# Side-chain swaps in a nanobody against a TACK-group exosome protein

The target is an exosome protein from the TACK group: MMKMEISFIVHATEDYDKILNALKNTLGVETRRFSRRDLSGHYGNPLIYCKINLDSRESNTVLTRIRDRLDPIDLQFLKQSIDEYYDRNSLYIRLDKQYLCKGQVKFVITDPIKIVVRNIKLDRLMKILFE

The starting nanobody, numbered sequentially and not by an antibody scheme, is: QVQLQESGGGLVQAGGSLRLSCAASGSLSLFSRLDWDRQAPGKQRELVATIITGRGAYYADSVKGRFTISRDNAKNTVYLQMNSLKPEDTAVYYCNAQPGGPLRRLYDYWGQGTQVTVSS

Modelled complex:
């Protein structure tokens, strides 16, 4: 059955609650279930690692929200180049934290809201995202 | 395609040390983040240490002061120096790399894992 993992890092200069609220309001994630792991750097500088595991129904909701809100350029690129995002029954999406806080969904390479969808065949994934 | 291969695991007595290596088939500069994760039997995989490009190294509380993540760009290798090992550190350790801007493939790169067993 399809599953989704969402994970991200909150740097000391970022607002933890604002990012969680963005996930809730924009993507429909029930954020009370996020795990929080506090990490620290060499000089004691803090970093928060957040992760949640979603079931199949929740995963479908989040995927649908992303499809409906994704920047048109990113959506077109995802459709035309799916093999850059999909490997071994898993989809990898990396979303911009700052755009998400504005209610917008846009791809980013570094420091993302990382989303991994597992146990999904390509045919089914294509139907969810592009139909 | 970049491949990652871990080595350096094994059996060690509590209080001992091990150094794990993760050799990349390409330049480490291709990645925005380099992690060591571990998974004990019956438990979820957990982040142990990470190097974030431009920000430095970060450690989970359970290993801070005992483990050190580092990288050697000339050898395209990431290391995890593990000191003062405890039986609770027993797990399969995985190297993970997240893509940077130069890579076309935008998904995570994982090694196959190396077993660390710490005996009491």
């Amino acid at each position: 059955m399809m599953k989704m993992e969402i994970s991200f890092i909150v740097h000391a200069t970022e607002d933890y609650d604002k990012i969680l609220n963005a996930l809730k309001n924009t993507l429909g994630v029930e954020t009370r279930r996020f795990s929080r792991r506090d990490l620290s750097g060499h000089y004691g500088n803090p970093l928060i690692y957040c992760k949640i595991n979603l079931d199949s129904r929740e995963s479908n909701t989040v995927l649908t929200r992303i499809r409906d809100r994704l920047d048109p350029i990113d959506l077109q690129f995802l459709k035309q180049s799916i093999d850059e995002y999909y490997d071994r029954n898993s989809l990898y999406i990396r979303l911009d934290k700052q755009y998400l806080c504005k209610g917008q969904v846009k791809f980013v390479i570094t420091d993302p809201i990382k989303i991994v969808v597992r146990n999904i065949k390509l045919d089914r994934l294509m139907k969810i995202l592009f139909e | 395609q970049v491949q990652l291969q871990e080595s350096g695991g094994g059996l060690v007595q509590a209080g001992g040390s091990l150094r794990l290596s993760c050799a990349a088939s390409g330049s480490l500069s291709l990645f925005s983040r380099l992690d060591w994760d571990r998974q004990a039997p019956g438990k979820q995989r957990e982040l142990v240490a990470t190097i974030i490009t431009g920000r430095g190294a970060y450690y989970a509380d359970s290993v801070k002061g005992r483990f050190t993540i580092s990288r050697d760009n000339a050898k395209n290798t990431v290391y995890l120096q593990m000191n003062s090992l405890k039986p609770e550190d027993t797990a399969v350790y995985y190297c993970n790399a997240q893509p940077g801007g130069p890579l076309r493939r935008l998904y995570d790169y994982w090694g196959q894992g190396t077993q660390v067993t710490v005996s009491s």

Every structure and every judgment of binding here comes from prediction, and none has been measured.

## Trial 1: S32N

The CDR1 swap S32N ranks worse than the starting design, which stays the running best. Ser32 rests against the target's Thr110, whereas the longer asparagine only grazes it. In this setting the amide seems to give up a snug fit without finding a partner.

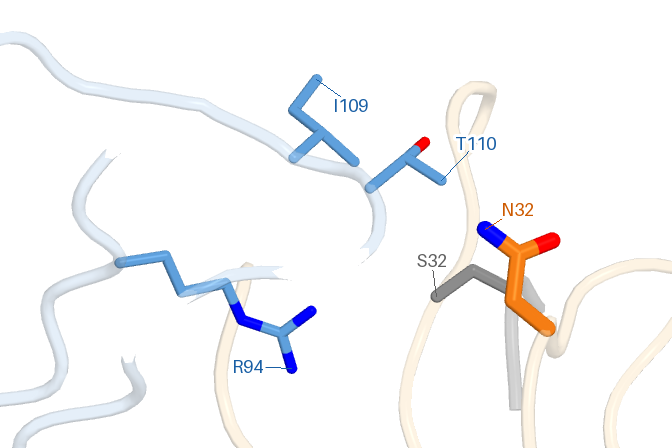
S32N, with the old side chain in gray, the new one in orange, and target residues Arg94, Ile109 and Thr110 in blue. Here and below, any dashes link polar atoms that lie close in one sampled model; a bond that most other predictions lack is treated as absent in the text.

## Trial 2: R33V

Next door, R33V also ranks worse and is dropped. Arg33 lies against the target's Ile9, while valine makes no lasting contact. Other binder residues let go too: Ser32 leaves Thr110, Pro99 leaves Arg94, and Leu106 loses its backbone hydrogen bond to Glu84. Valine suits an isoleucine chemically, but it probably lacks the reach.

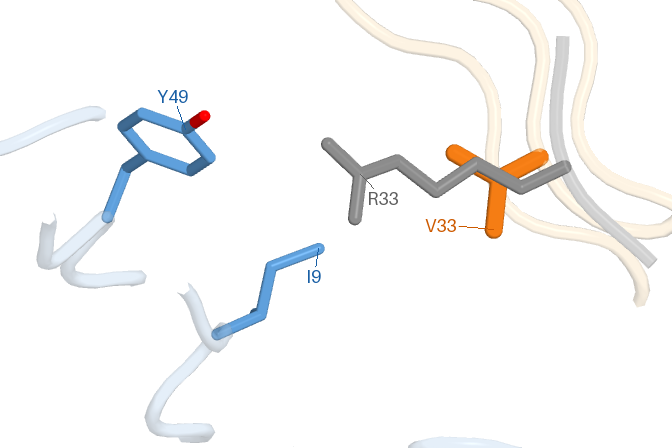
R33V beside target residues Ile9 and Tyr49.

## Trial 3: Y58V, G101S and R104K

Combining Y58V in CDR2 with G101S and R104K in CDR3 ranks far worse, so none is kept. Tyr58 covers the target's Leu39, Ser40, Gly41 and Leu47 and hydrogen-bonds to Asn45; valine retains only Leu39. Lys104 gives up the arginine's salt bridge to target Glu84, and Ser101, like the glycine, just brushes target Ile109. The nanobody also shifts, and CDR1 comes away from Ile9 and Thr110. Losing the tyrosine's broad footprint is a plausible cause, but the swaps cannot be separated here.

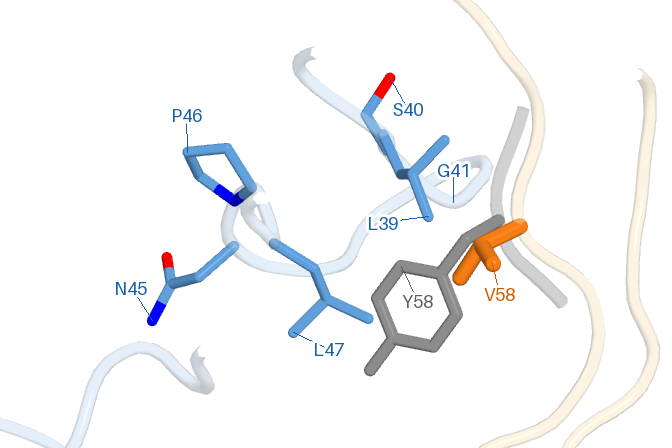
Y58V with target residues Leu39, Ser40, Gly41, Asn45 and Leu47.

## Trial 4: I52Q

With I52Q in CDR2 the design ranks about the same, and Ile52 stays. Both side chains sit at the fringe of the target's Ile9, His11 and Leu47, and the binder's Tyr58 gains some contact with Asn45. A position so loosely engaged apparently cares little whether it is polar or hydrophobic.

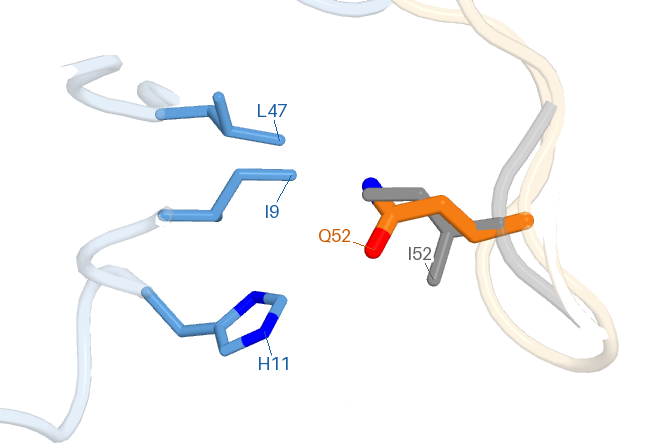
I52Q near target residues Ile9, His11 and Leu47.

## Trial 5: R104V, L106F and Y107G

The CDR3 swaps R104V, L106F and Y107G leave the ranking essentially unchanged and are not adopted. Arg104's salt bridge and Leu106's backbone hydrogen bond, both to target Glu84, disappear. So does Tyr107's close fit against the target's Glu84, Asp87 and Tyr92, and the replacements only skim the surface. The contacts do not explain why so much loss costs so little.

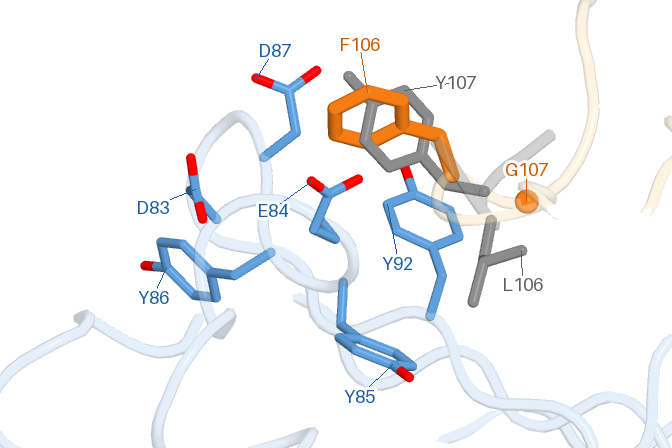
L106F and Y107G with target residues Asp83 through Asp87 and Tyr92.

## Trial 6: Q98E, G101R and L106W

Another CDR3 set, Q98E, G101R and L106W, ranks better and becomes the running best. Gln98 hardly reaches the target's Arg94 and Lys114, but Glu98 settles against both and forms a salt bridge with the lysine. Arg101 lays its side chain on target Ile109. Trp106 keeps the backbone bond to Glu84 and spreads across the target's Glu84, Tyr85, Arg94 and Ile109.

Elsewhere in the binder, Pro99 trades its packing against Arg94 for a backbone hydrogen bond, Ser32 leaves Thr110, and Arg33 comes near the like-charged Lys114. An acid facing basic residues and a broad ring on a partly hydrophobic patch both make chemical sense, though the credit belongs to the set.

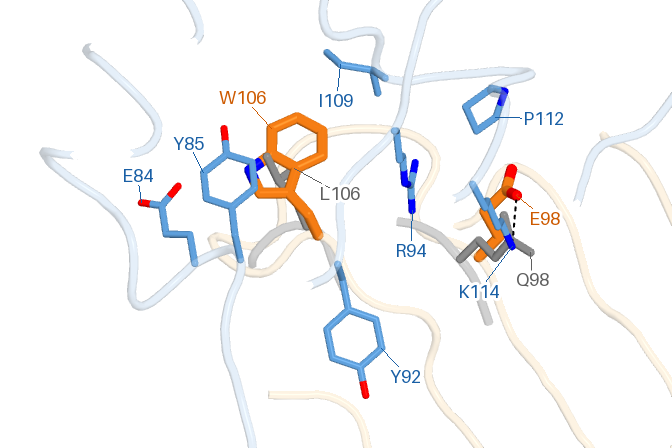
L106W and Q98E among target residues Glu84, Tyr85, Tyr92, Arg94, Ile109 and Lys114.

## Trial 7: E98P

E98P ranks far worse than the new running best and is discarded. The nanobody can no longer be placed on the target with any confidence, so there are no new contacts to interpret. Proline removes the charge that pairs with target Lys114 and constrains the backbone near the base of CDR3. Either could be responsible.

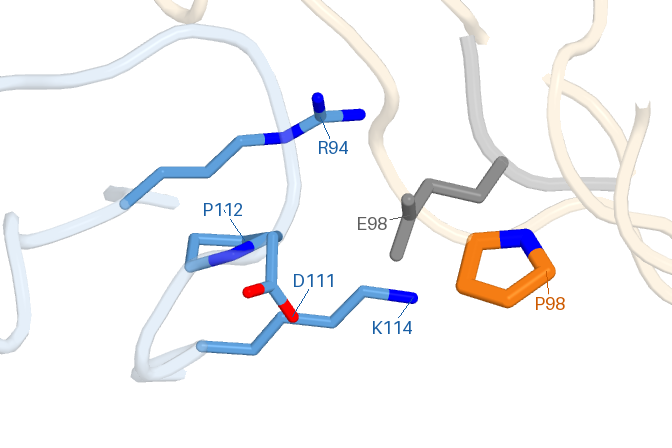
E98P laid onto the earlier design's pose, with target residues Arg94, Asp111, Pro112 and Lys114.

## Trial 8: R33Y

Back in CDR1, R33Y ranks far worse, and the arginine remains. Tyrosine keeps the contact with target Ile9, adds hydrogen bonds to Asp111 and removes a positive charge from beside Lys114, all of which looks favorable. The binder's Glu98, however, loses its close fit against Lys114 while gaining a salt bridge to Arg94. That rearrangement may matter, but the contacts give no clear reason for so large a drop.

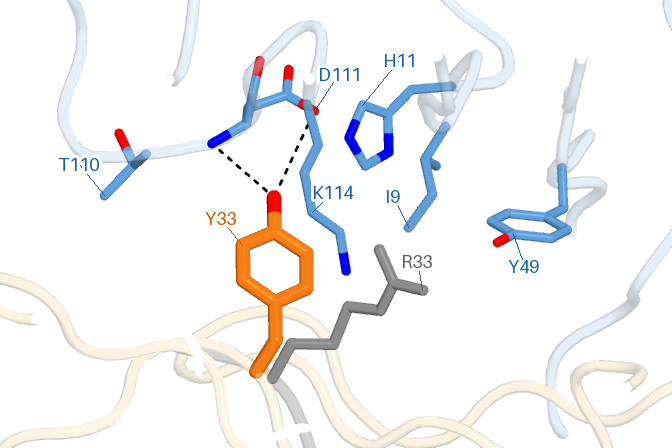
R33Y with target residues Ile9, His11, Tyr49, Thr110, Asp111 and Lys114.

## Trial 9: Y58H

The design carrying Y58H ranks worse and is set aside. Histidine meets the same target residues as tyrosine, covering Leu39, Ser40, Gly41 and Leu47 and hydrogen-bonding to Asn45. CDR3 even adds interactions, including a hydrogen bond from Arg105 to the backbone of target Asp83. Nothing in these contacts accounts for the decline.

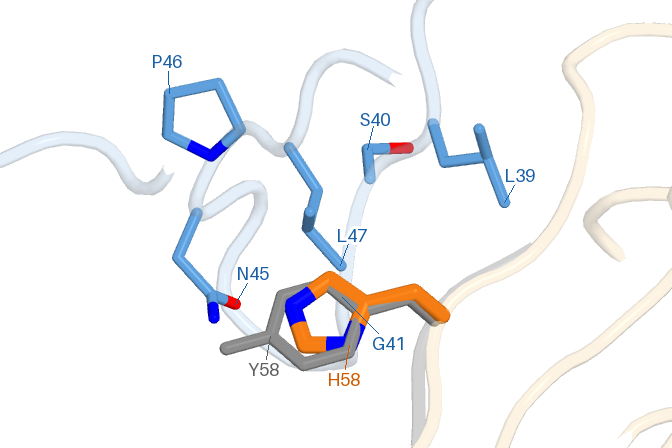
Y58H against target residues Leu39, Ser40, Gly41, Asn45 and Leu47.

## Trial 10: S32N

Made now alongside the altered CDR3, S32N ranks better and joins the running best. Ser32 has no stable partner at this stage, and asparagine reaches the backbone of target Ile109 with a hydrogen bond. In CDR3, Trp106 gains a hydrogen bond to the target's Glu84, while Tyr107 and Asp108 close in on its Tyr85 and Tyr92, respectively.

The same swap ranks worse in trial 1. The likely difference is that the serine's contact with Thr110 is already gone, so the amide gains a bond at little cost. A swap's value depends on the design around it.

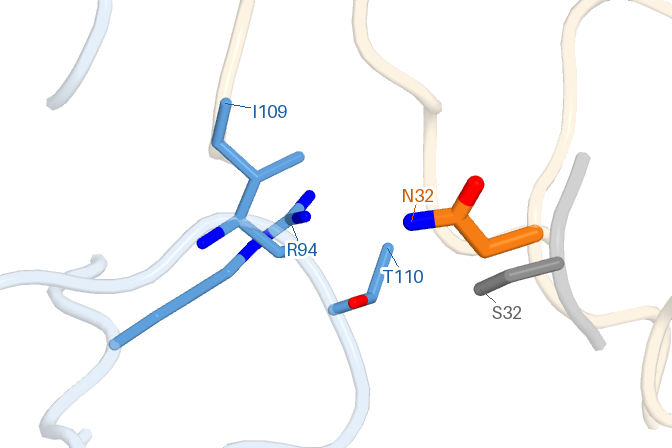
S32N next to target residues Arg94, Ile109 and Thr110.

## Trial 11: D108Y

D108Y, late in CDR3, ranks far worse and is not kept. Asp108 sits against the target's Tyr92 and pairs with Lys114. Tyrosine gives up that salt bridge to lie along the target's Asp87, Arg88 and Tyr92, bonding to the Asp87 backbone. Meanwhile the binder's Asn32 and Arg101 release Ile109, and Trp106 loses its added bond to Glu84. The extra surface seems a poor exchange for a charge pair that may help position the loop.

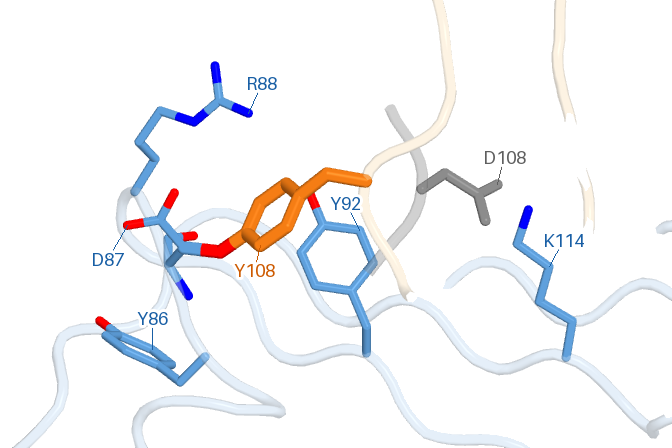
D108Y with target residues Tyr86, Asp87, Arg88, Tyr92 and Lys114.

## Trial 12: R101T

With R101T the design ranks worse, so Arg101 stays. Threonine still touches target Ile109, and the losses appear elsewhere: hydrogen bonds from the binder's Asn32, Arg45 and Arg55 to the target's Ile109, Lys51 and His11, respectively. A short, branched residue here may alter how the whole nanobody sits.

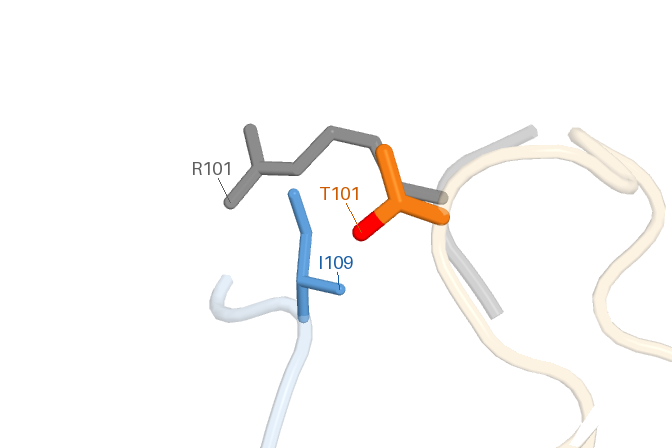
R101T beside target residue Ile109.

## Trial 13: W106Y

W106Y ranks worse, leaving tryptophan in the running best. Tyrosine preserves the backbone pairing with target Glu84 and still lies against Glu84 and Tyr85. It loses the contact with Ile109, the additional hydrogen bond to Glu84 and the backbone bond to Arg94, and the binder's Asn32 also loses its bond to Ile109. The larger indole probably spans this patch in a way a single ring cannot.

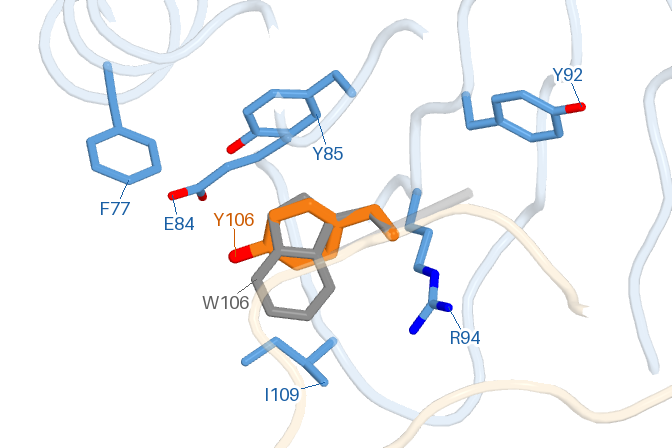
W106Y among target residues Phe77, Glu84, Tyr85, Tyr92, Arg94 and Ile109.

## Trial 14: Y59V

In CDR2, Y59V ranks better and is carried forward. Both residues pair with target Ser40 backbone to backbone, a bond that needs no particular side chain. The changes lie nearby: the binder's Ile52 now meets target Ile9, and framework Asp61 touches target Leu39 and hydrogen-bonds to Ser40. In exchange, the binder's Lys64 loses its bond to Gly41 and its Tyr107 leaves Tyr85. Valine favors an extended backbone and may help this segment settle along the target's strand.

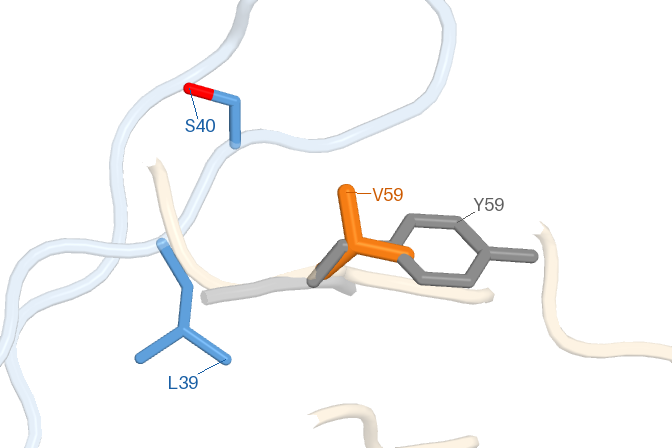
Y59V alongside target residues Leu39 and Ser40.

## Trial 15: Y58E

Y58E ranks about level with the running best, which keeps its tyrosine. Glutamate still lies across the target's Leu39, Ser40 and Leu47, and it hydrogen-bonds to the Gly41 backbone in place of Asn45. Around it the binder trades contacts, with Arg55 reaching target Leu47 and Ile52 leaving Ile9. A ring is apparently dispensable here, though the histidine result shows that reach and a polar tip are no guarantee.

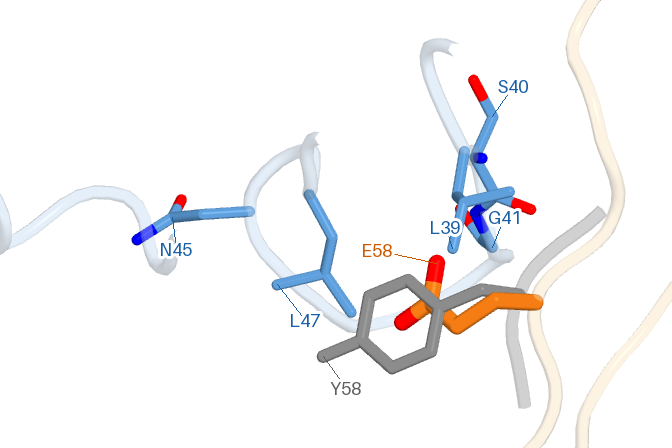
Y58E with target residues Leu39, Ser40, Gly41, Asn45 and Leu47.

## Trial 16: Y107K

The ranking holds roughly steady with Y107K, and the swap is not taken up. Lysine keeps the tyrosine's contacts with target Asp87 and Tyr92 but not Glu84, and neighboring Trp106 loses some hydrogen bonding. Together with the glycine in trial 5, this suggests a tolerant position.

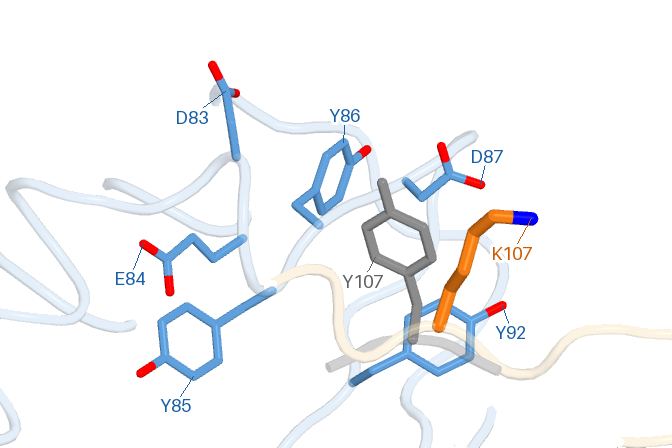
Y107K near target residues Asp83 through Asp87 and Tyr92.

## Trial 17: R104K

On its own, R104K makes no real difference to the ranking, and Arg104 is retained. The salt bridge to target Glu84 gives way to a glancing contact, so that pair seems to contribute little. This hints that R104K is not the main problem in trial 3, although the surrounding design differs.

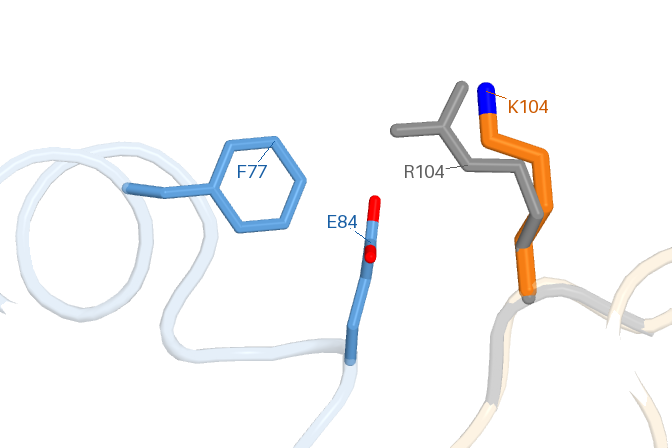
R104K with target residues Phe77 and Glu84.

## The design with S32N, Y59V, Q98E, G101R and L106W

The overall best ranks far better than the start, and its interface is predicted with confidence. Its sequence is: QVQLQESGGGLVQAGGSLRLSCAASGSLSLFNRLDWDRQAPGKQRELVATIITGRGAYVADSVKGRFTISRDNAKNTVYLQMNSLKPEDTAVYYCNAEPGRPLRRWYDYWGQGTQVTVSS

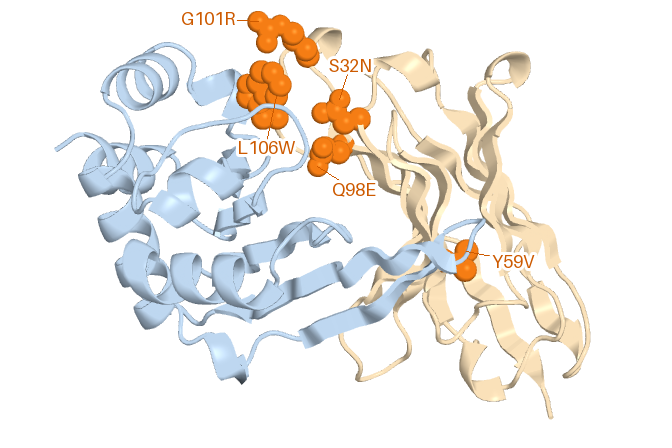
The whole final complex, with the target in pale blue, the binder in pale orange and the side chains that differ from the start as orange spheres.

## What this target wants from a binder

The predictions favor a CDR3 that brings acidic side chains at 98 and 108 to the target's Lys114, and a tryptophan at 106 that spans its Glu84, Tyr85, Arg94 and Ile109. They prefer a long arginine to threonine at 101, against target Ile109. Once that loop is in place, they favor asparagine at 32, bonded to the Ile109 backbone. At 33, arginine against target Ile9 outranks both alternatives tried.

Along the target strand from Arg37 to Gly41, CDR2 and the framework share the modelled interface, with backbone pairing from binder positions 59 and 61 and a salt bridge from binder Glu46 to Arg37. Valine is favored over tyrosine at 59, while tyrosine and glutamate serve about equally at 58. Binder positions 52, 104 and 107 appear more forgiving.

The swaps to avoid, as predicted, are proline at 98, tyrosine at 33, 106 or 108, valine at 33, threonine at 101 and histidine at 58. Valine at 58 is suspect but never tested alone. New contacts are an unreliable guide by themselves: tyrosines at 33 and 108 both add hydrogen bonds, yet both disturb the acidic residues at the target's Lys114 and rank far worse.